Interviewer: What surface does this nanobody cover? The target is a BON domain-containing protein from a Planctomycetaceae bacterium.

Target sequence: MTQGLQMESAPRLSSHEQQAIQAASEAVLSSNSHLLNEPVFCSFRDGIIILTGRVRSFYKKQIAQTIVAEIAGVQQVVNQIEVDGSH

Starting nanobody: QVQLQESGGGLVQAGGSLRLSCAASGRTFIILIMGWYRQAPGKERELVATIPAVGDIYYADSVRGRFTIARDNAKNTVYLQMNSLNPEDTAVYYCNALVYDLVGRRIERYWGQGTQVTVSS

Predicted complex (target, then binder):
Amino acid sequence: MTQGLQMESAPRLSSHEQQAIQAASEAVLSSNSHLLNEPVFCSFRDGIIILTGRVRSFYKKQIAQTIVAEIAGVQQVVNQIEVDGSH
Amino acid sequence: QVQLQESGGGLVQAGGSLRLSCAASGRTFIILIMGWYRQAPGKERELVATIPAVGDIYYADSVRGRFTIARDNAKNTVYLQMNSLNPEDTAVYYCNALVYDLVGRRIERYWGQGTQVTVSS
């Protein structure tokens, strides 16, 4: 797989590697001031982040997508966050 | 675009210690994970230890408690302190980095050339 090459673009990722990228994504989401106390979750697999959870406004849904799209290693965002329309 | 330079391998008696170093150089990248793999003759390359930028350090069961991985972020360098070495630790040790290419916006994996560790009984 990697023999004979010094660089490998779009490599297969081990479970530990995917967990590390997911942890980075979760840290960015949980530390954002606009998303505090909003139940937002992510999973990462092979360059794809899936966002789930529930937020109180469309603005917050868009913030979550924007910040994870800028995370290193994310190639695609599937945004499944529900917007709470209680008003 | 990233170069990995390993050092610190060599010959050591059983029970001894070695410290491996791997420096990553280049531009326009973010290191996501650095780590060490090893390959003994006739065996598949196996993961030894990883240290991610965010998240938990990982050790293979065979080295847990004997090896310690550490990272100097200012120097983009990872270290593997190997204590209580035994002949079964004899292998070529490869540095590995999983990086994010800021220009290409993709994950890339880089390998070092390998450094031989030989543990004599």

Designer: It covers an extended stretch near the target's N-terminus, the following helix, and a loop around A72 and G73. Numbering is sequential along each chain, without an antibody scheme. All structures and outcomes here are computed, not measured.

Interviewer: Take Y58R+L98M+Y100F. Binder Y58 rests on target H16, L98 on L13 and E17, and Y100 on A72 and G73. Does predicted binding rise?

Designer: No, it falls, and the variant has no reliable pose. Arginine may suit the histidine poorly, or flexible methionine may fit less snugly, but the edits can't be separated.

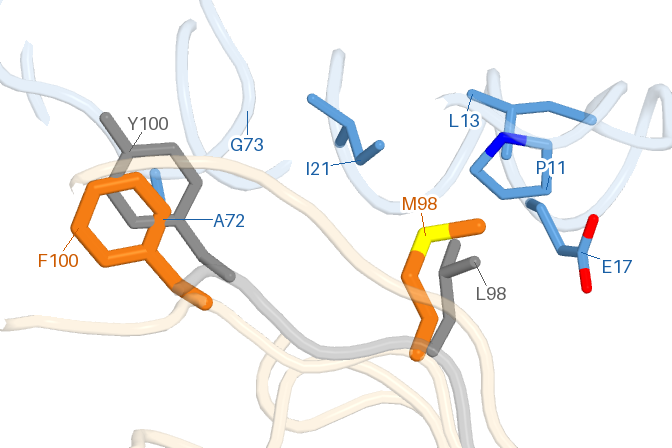
Binder edits Y100F and L98M, overlaid on the parent pose near target L13, E17 and A72, with old side chains gray, new ones orange and target residues blue. These views use one predicted model apiece and draw its polar contacts as dashes; the description keeps to bonds found in a majority of the models.

Interviewer: Binder N96 grazes target E17, and Y110 lies against M7. Is N96Q+Y110F expected to increase affinity?

Designer: No, a decrease is expected, with no dependable placement. Lengthening an amide and removing a hydroxyl are modest changes, and the contacts don't explain the loss.

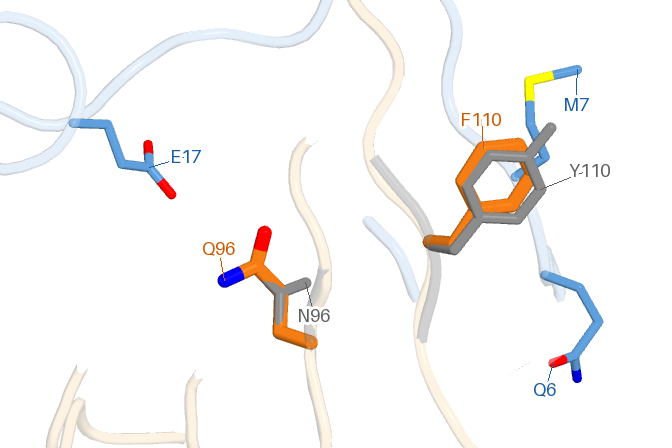
Y110F and N96Q, overlaid on the parent pose near target M7 and E17.

Interviewer: Could Y58R+I107V boost predicted binding? Besides Y58 on target H16, this involves binder I107, which pairs backbones with A10 and touches P11, L13 and G73.

Designer: No, it is predicted to reduce binding, and the pose is uncertain. Valine may underfill that nonpolar patch, though Y58R is now common to two losing designs.

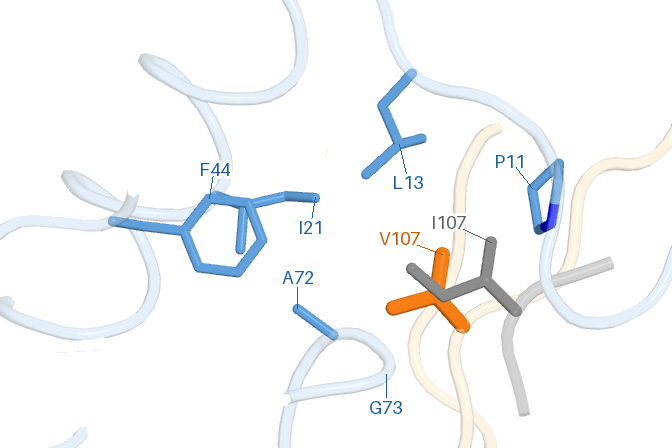
I107V near target P11, L13 and G73.

Interviewer: Binder I33 contacts target E17 and A20, V54 contacts A23 and A24, and E108 contacts M7. Would I33L+V54N+E108A be a stronger or weaker candidate?

Designer: Weaker, the predictions suggest, with no settled pose. Alanine could leave M7 less covered, but either edit facing the helix might also matter.

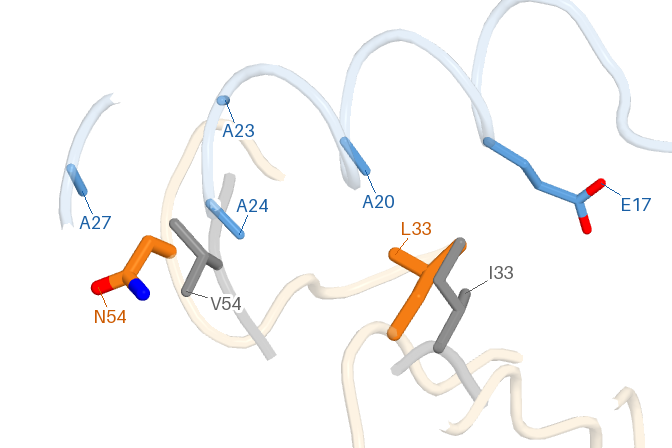
V54N and I33L near target E17, A20 and A24.

Interviewer: Is V54N+Y100W+R106K a predicted downgrade? Binder V54 sits on the helix alanines, Y100 covers target A72 and G73, and R106 hydrogen-bonds to S9.

Designer: No, an upgrade, and it becomes the parent sequence. W100 keeps A72 and G73 and reaches Q75, while N54 and K106 only brush the target. Binder I30 and L32 gain contact with A72, and L32 leaves I21. The broader indole plausibly covers the loop better, though no design isolates it.

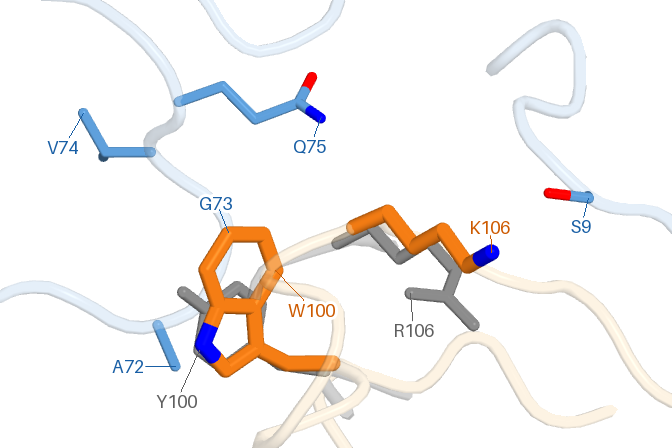
Y100W and R106K near target S9, A72, G73 and Q75.

Interviewer: Is predicted binding preserved in I33A+I107L+E108Y? Binder I33 touches target E17 and A20, I107 lies by A10, P11, L13 and G73, and E108 meets M7.

Designer: Preserved and improved, so these edits carry forward. L107 keeps isoleucine's contacts, adds packing against Q75 and hydrogen-bonds to it through its own backbone. Y108 spans M7 and S9. A33 retains only E17, and binder I30 loosens from A72. Leucine's later branch point may fit better, and a ring probably suits methionine better than a carboxylate does.

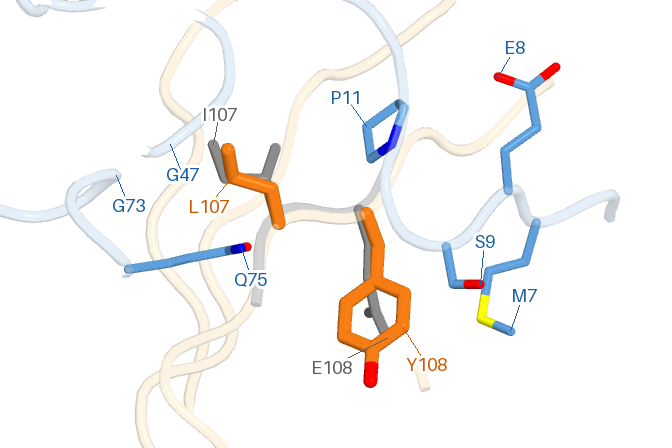
I107L and E108Y near target M7, S9, P11 and Q75.

Interviewer: Binder W100 now covers target A72 through Q75, L107 bridges the N-terminal stretch and that loop, and Y108 covers M7 and S9. Does modelled binding rise after W100F+L107I+Y108A?

Designer: No, it falls sharply, leaving no trustworthy pose. Two side chains shrink and another branches differently, so lost surface coverage is a reasonable guess.

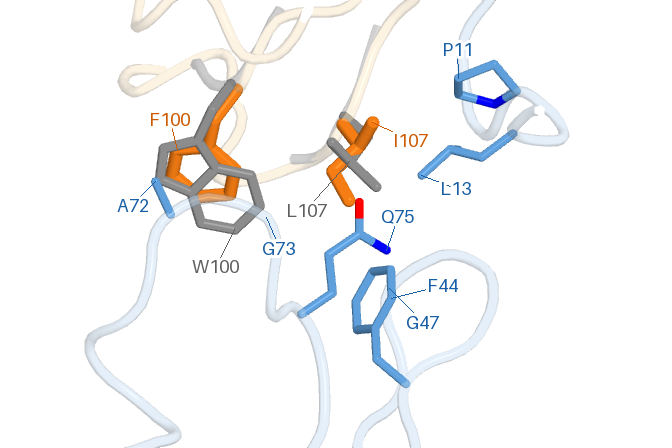
L107I and W100F, overlaid on the parent pose near target P11, G73 and Q75.

Interviewer: Binder L32 touches target A72. R109 pairs backbones with E8, forms salt bridges with E8 and E17, packs against P11 and hydrogen-bonds to R12's backbone. Is L32W+R109I expected to increase affinity?

Designer: No, a large decrease is expected, and the placement is unresolved. Isoleucine cannot replace arginine's charge or side-chain hydrogen bonds, and tryptophan may crowd A72.

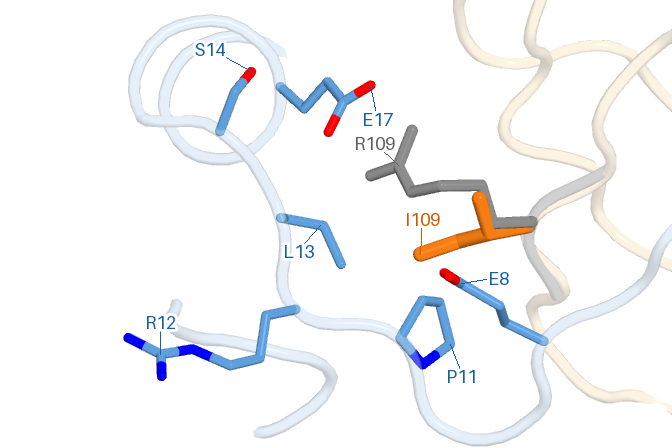
R109I, overlaid on the parent pose near target E8, R12 and E17.

Interviewer: Could L98Y+R105M+Y110L boost predicted binding? Binder L98 meets target L13 and E17, R105 hydrogen-bonds to A69's backbone, and Y110 rests on M7.

Designer: No, it is predicted to reduce binding greatly, with no clear pose. Methionine cannot donate that hydrogen bond, and both packing positions change shape, so several causes are possible.

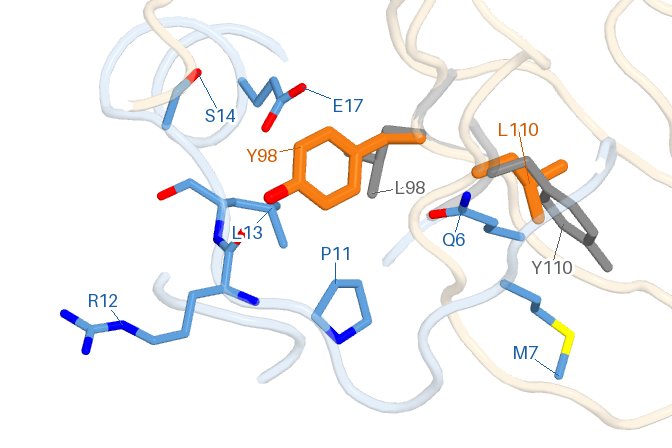
L98Y and Y110L, overlaid on the parent pose near target M7, L13 and E17.

Interviewer: Would L32F+Y108I be stronger or weaker? Binder L32 leans on target A72, and Y108 on M7 and S9.

Designer: Much weaker, by prediction, and not reliably docked. Phenylalanine may be too bulky beside the loop, or isoleucine may lack the flat face that covers M7.

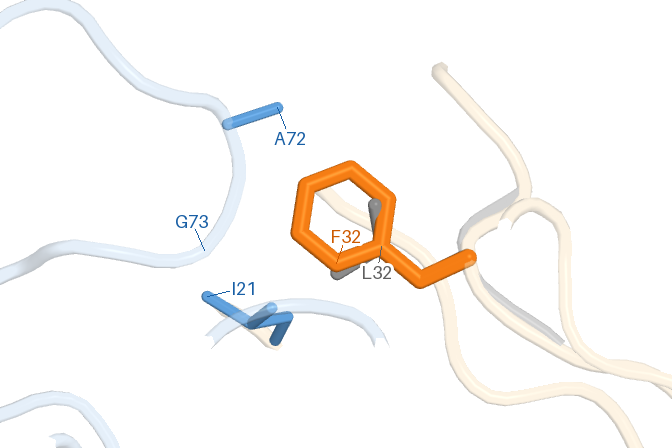
L32F, overlaid on the parent pose near target I21 and A72.

Interviewer: Binder D56 has no lasting target contact, L98 touches L13 and E17, and Y108 touches M7 and S9. Is D56W+L98F+Y108F a predicted downgrade?

Designer: Yes, a large one. W56 reaches target Q19, F98 adds I21, and F108 keeps tyrosine's partners. However, binder L32 loses A72, A33 loses E17, and L107 loses its hydrogen bond to Q75. Extra bulk against the helix may unseat the rest of the interface.

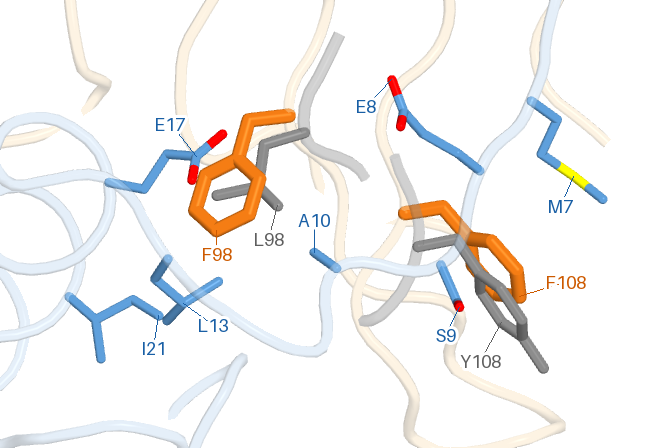
L98F and Y108F near target M7, S9, L13 and I21.

Interviewer: Is predicted binding preserved in I30W+N96R+W100Q? Binder I30 and N96 skim target A72 and E17 respectively, while W100 covers the loop.

Designer: No, it's greatly reduced, and no convincing pose emerges. Glutamine gives up the broad ring, and the enlarged side chains at 30 and 96 may not fit.

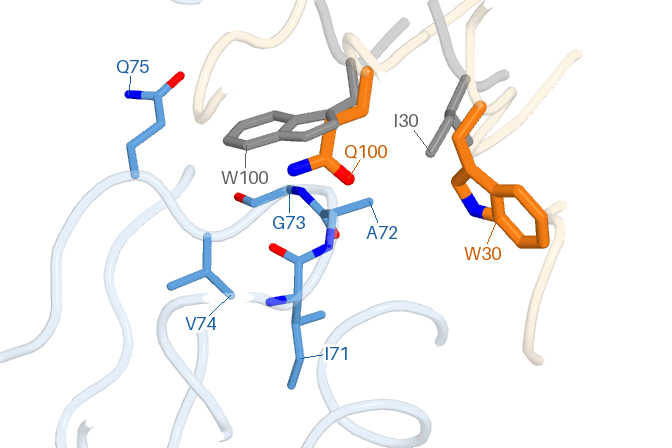
W100Q and I30W, overlaid on the parent pose near target A72, G73 and Q75.

Interviewer: Binder L98 and L107 both touch target L13, and R109 engages E8 and E17. Does modelled binding rise after L98R+L107H+R109F?

Designer: No, it falls steeply, without a dependable pose. The edits put polar groups by a nonpolar patch and remove the positive charge between the glutamates, both plausible penalties.

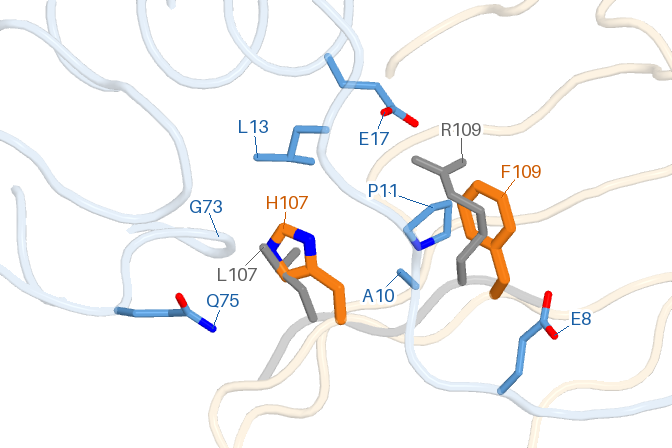
R109F and L107H near target E8, L13 and E17.

Interviewer: Is L32Y+K106G expected to increase affinity? Binder L32 contacts target A72, and K106 just grazes Q75.

Designer: No, a large decrease is expected, with the pose in doubt. Another aromatic at 32 accompanies a loss, which suggests limited room, although glycine could also loosen CDR3.

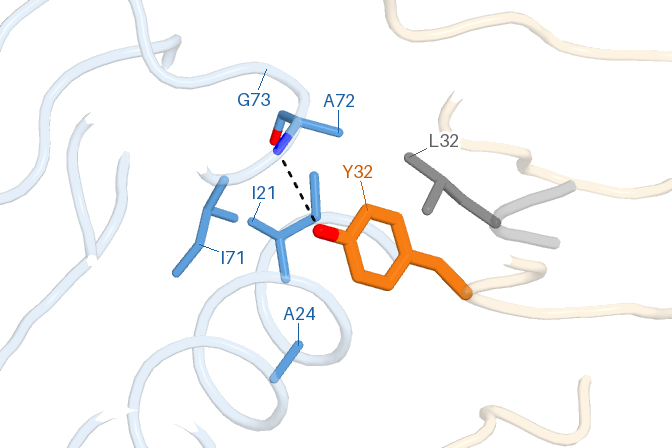
L32Y near target I21, A24 and A72.

Interviewer: Could Y58L+L98I boost predicted binding? Binder Y58 lies on target H16, and L98 on L13 and E17.

Designer: No, it is expected to weaken binding substantially, and no firm placement results. Both replacements are hydrophobic, so shape may matter here: one removes a ring and the other moves a branch.

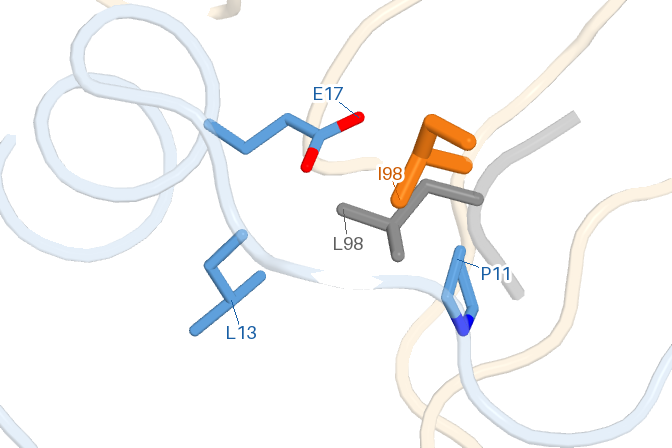
L98I near target P11, L13 and E17.

Interviewer: Binder D56 makes no steady contact, Y58 meets target H16, and Y110 meets M7. Would D56Y+Y58I+Y110P be stronger or weaker?

Designer: Far weaker, the model suggests, and the pose shifts. Y56 and I58 both touch H16, but P110 leaves M7. Binder L107 loses its A10 backbone bond and Q75 packing, and Y108 loses S9. Proline may distort the CDR3 segment running along the target.

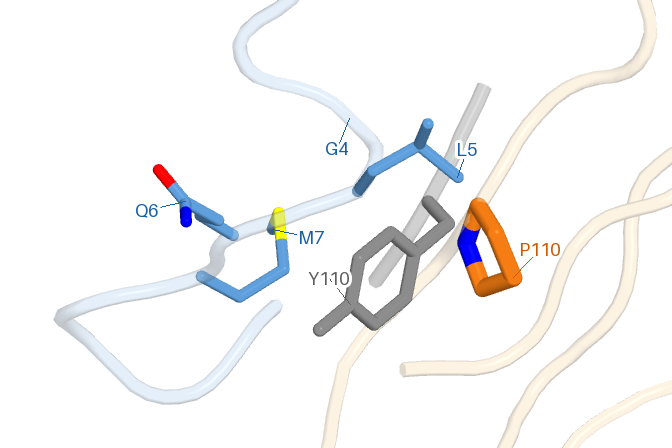
Y110P near target L5, Q6 and M7.

Interviewer: Is L32Y+L98R+L107I a predicted downgrade? These binder leucines touch target A72, the L13 and E17 pair, and the patch from P11 to Q75, respectively.

Designer: Yes, a severe one, with no credible pose. Each edit has appeared in another losing design, never alone. Arginine's possible attraction to E17 apparently doesn't rescue this combination.

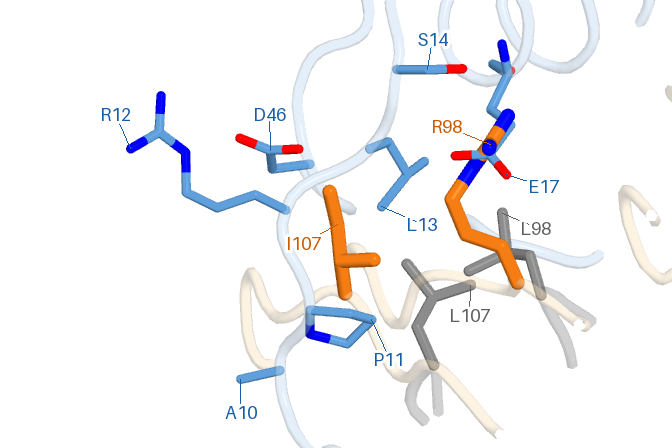
L107I and L98R, overlaid on the parent pose near target P11, L13 and E17.

Interviewer: Binder T50 brushes target H16 and E17, Y58 rests on H16, and R105 hydrogen-bonds to A69's backbone. Is predicted binding preserved in T50I+Y58W+R105T?

Designer: No, it's much reduced, and the docking is uncertain. Threonine is probably too short to reach A69, and the larger residues may crowd H16.

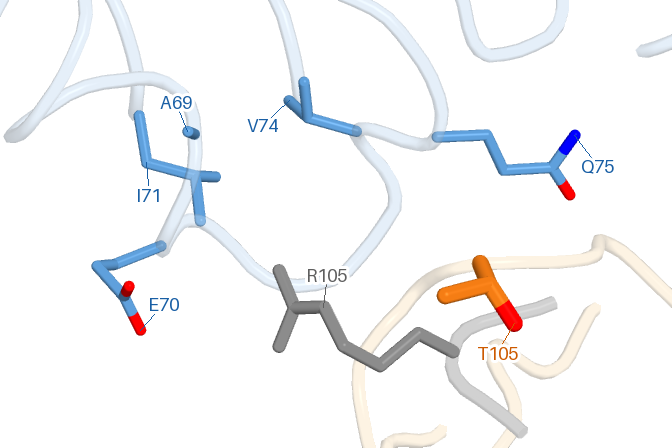
R105T, overlaid on the parent pose near target A69 and E70.

Interviewer: Binder P52 sits against target A20, and G104 has no stable contact. Does modelled binding rise after P52I+G104T?

Designer: Yes, it rises, making this the parent sequence. I52 packs against H16 and E17 instead, T104 still makes no steady contact, and L107 loses its backbone bond with A10. Isoleucine may fit the helix better, though threonine could help indirectly by restraining CDR3.

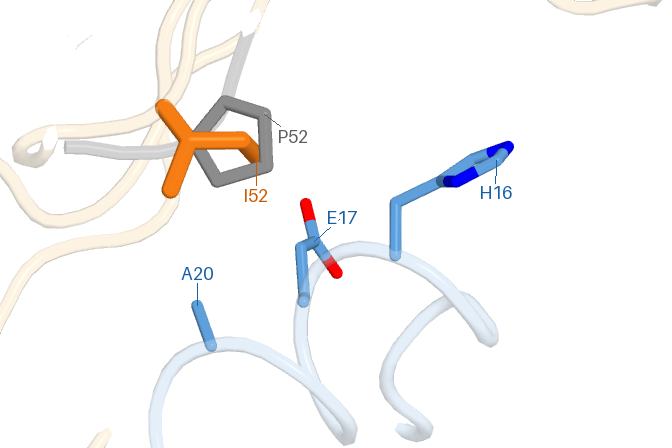
P52I near target H16, E17 and A20.

Interviewer: Which design is best overall?

Designer: That one, carrying I33A+P52I+V54N+Y100W+G104T+R106K+I107L+E108Y. It is predicted to bind far better than the start, with a confidently modelled interface.

Final sequence: QVQLQESGGGLVQAGGSLRLSCAASGRTFIILAMGWYRQAPGKERELVATIIANGDIYYADSVRGRFTIARDNAKNTVYLQMNSLNPEDTAVYYCNALVWDLVTRKLYRYWGQGTQVTVSS

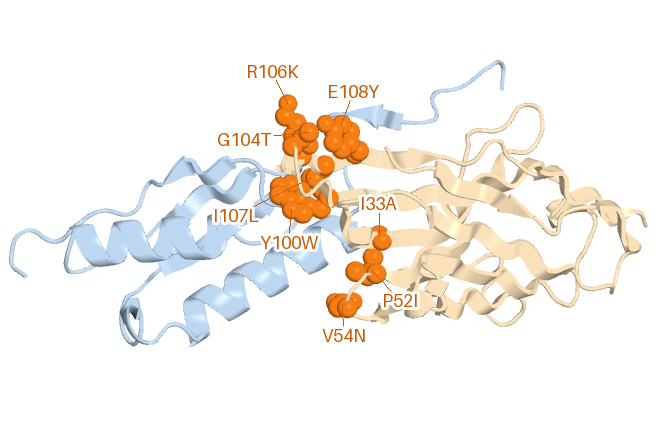
The whole final complex, with the target pale blue, the binder pale orange and side chains that differ from the start as orange spheres.

Interviewer: What does this target want from a binder?

Designer: The predictions favor a CDR3 that lies along the N-terminal stretch and reaches the loop. Binder R109 and framework W111 pair backbones with target E8 and Q6, and R109's positive side chain meets E17. Tyrosines at 108 and 110 cover M7, and leucines at 98 and 107 pack against L13. At the loop, the favored residues are a broad tryptophan at 100, leucine at 32 against A72, and arginine at 105 reaching A69's backbone. Against the helix, they are a small A33, an aliphatic I52, and Y58 on H16.

The predictions disfavor designs with aromatics at 32, replacements for L98 or Y58, smaller residues at 100, proline at 110, or loss of arginine at 105 or 109. Because every edit comes in a combination, these preferences are inferences about individual positions.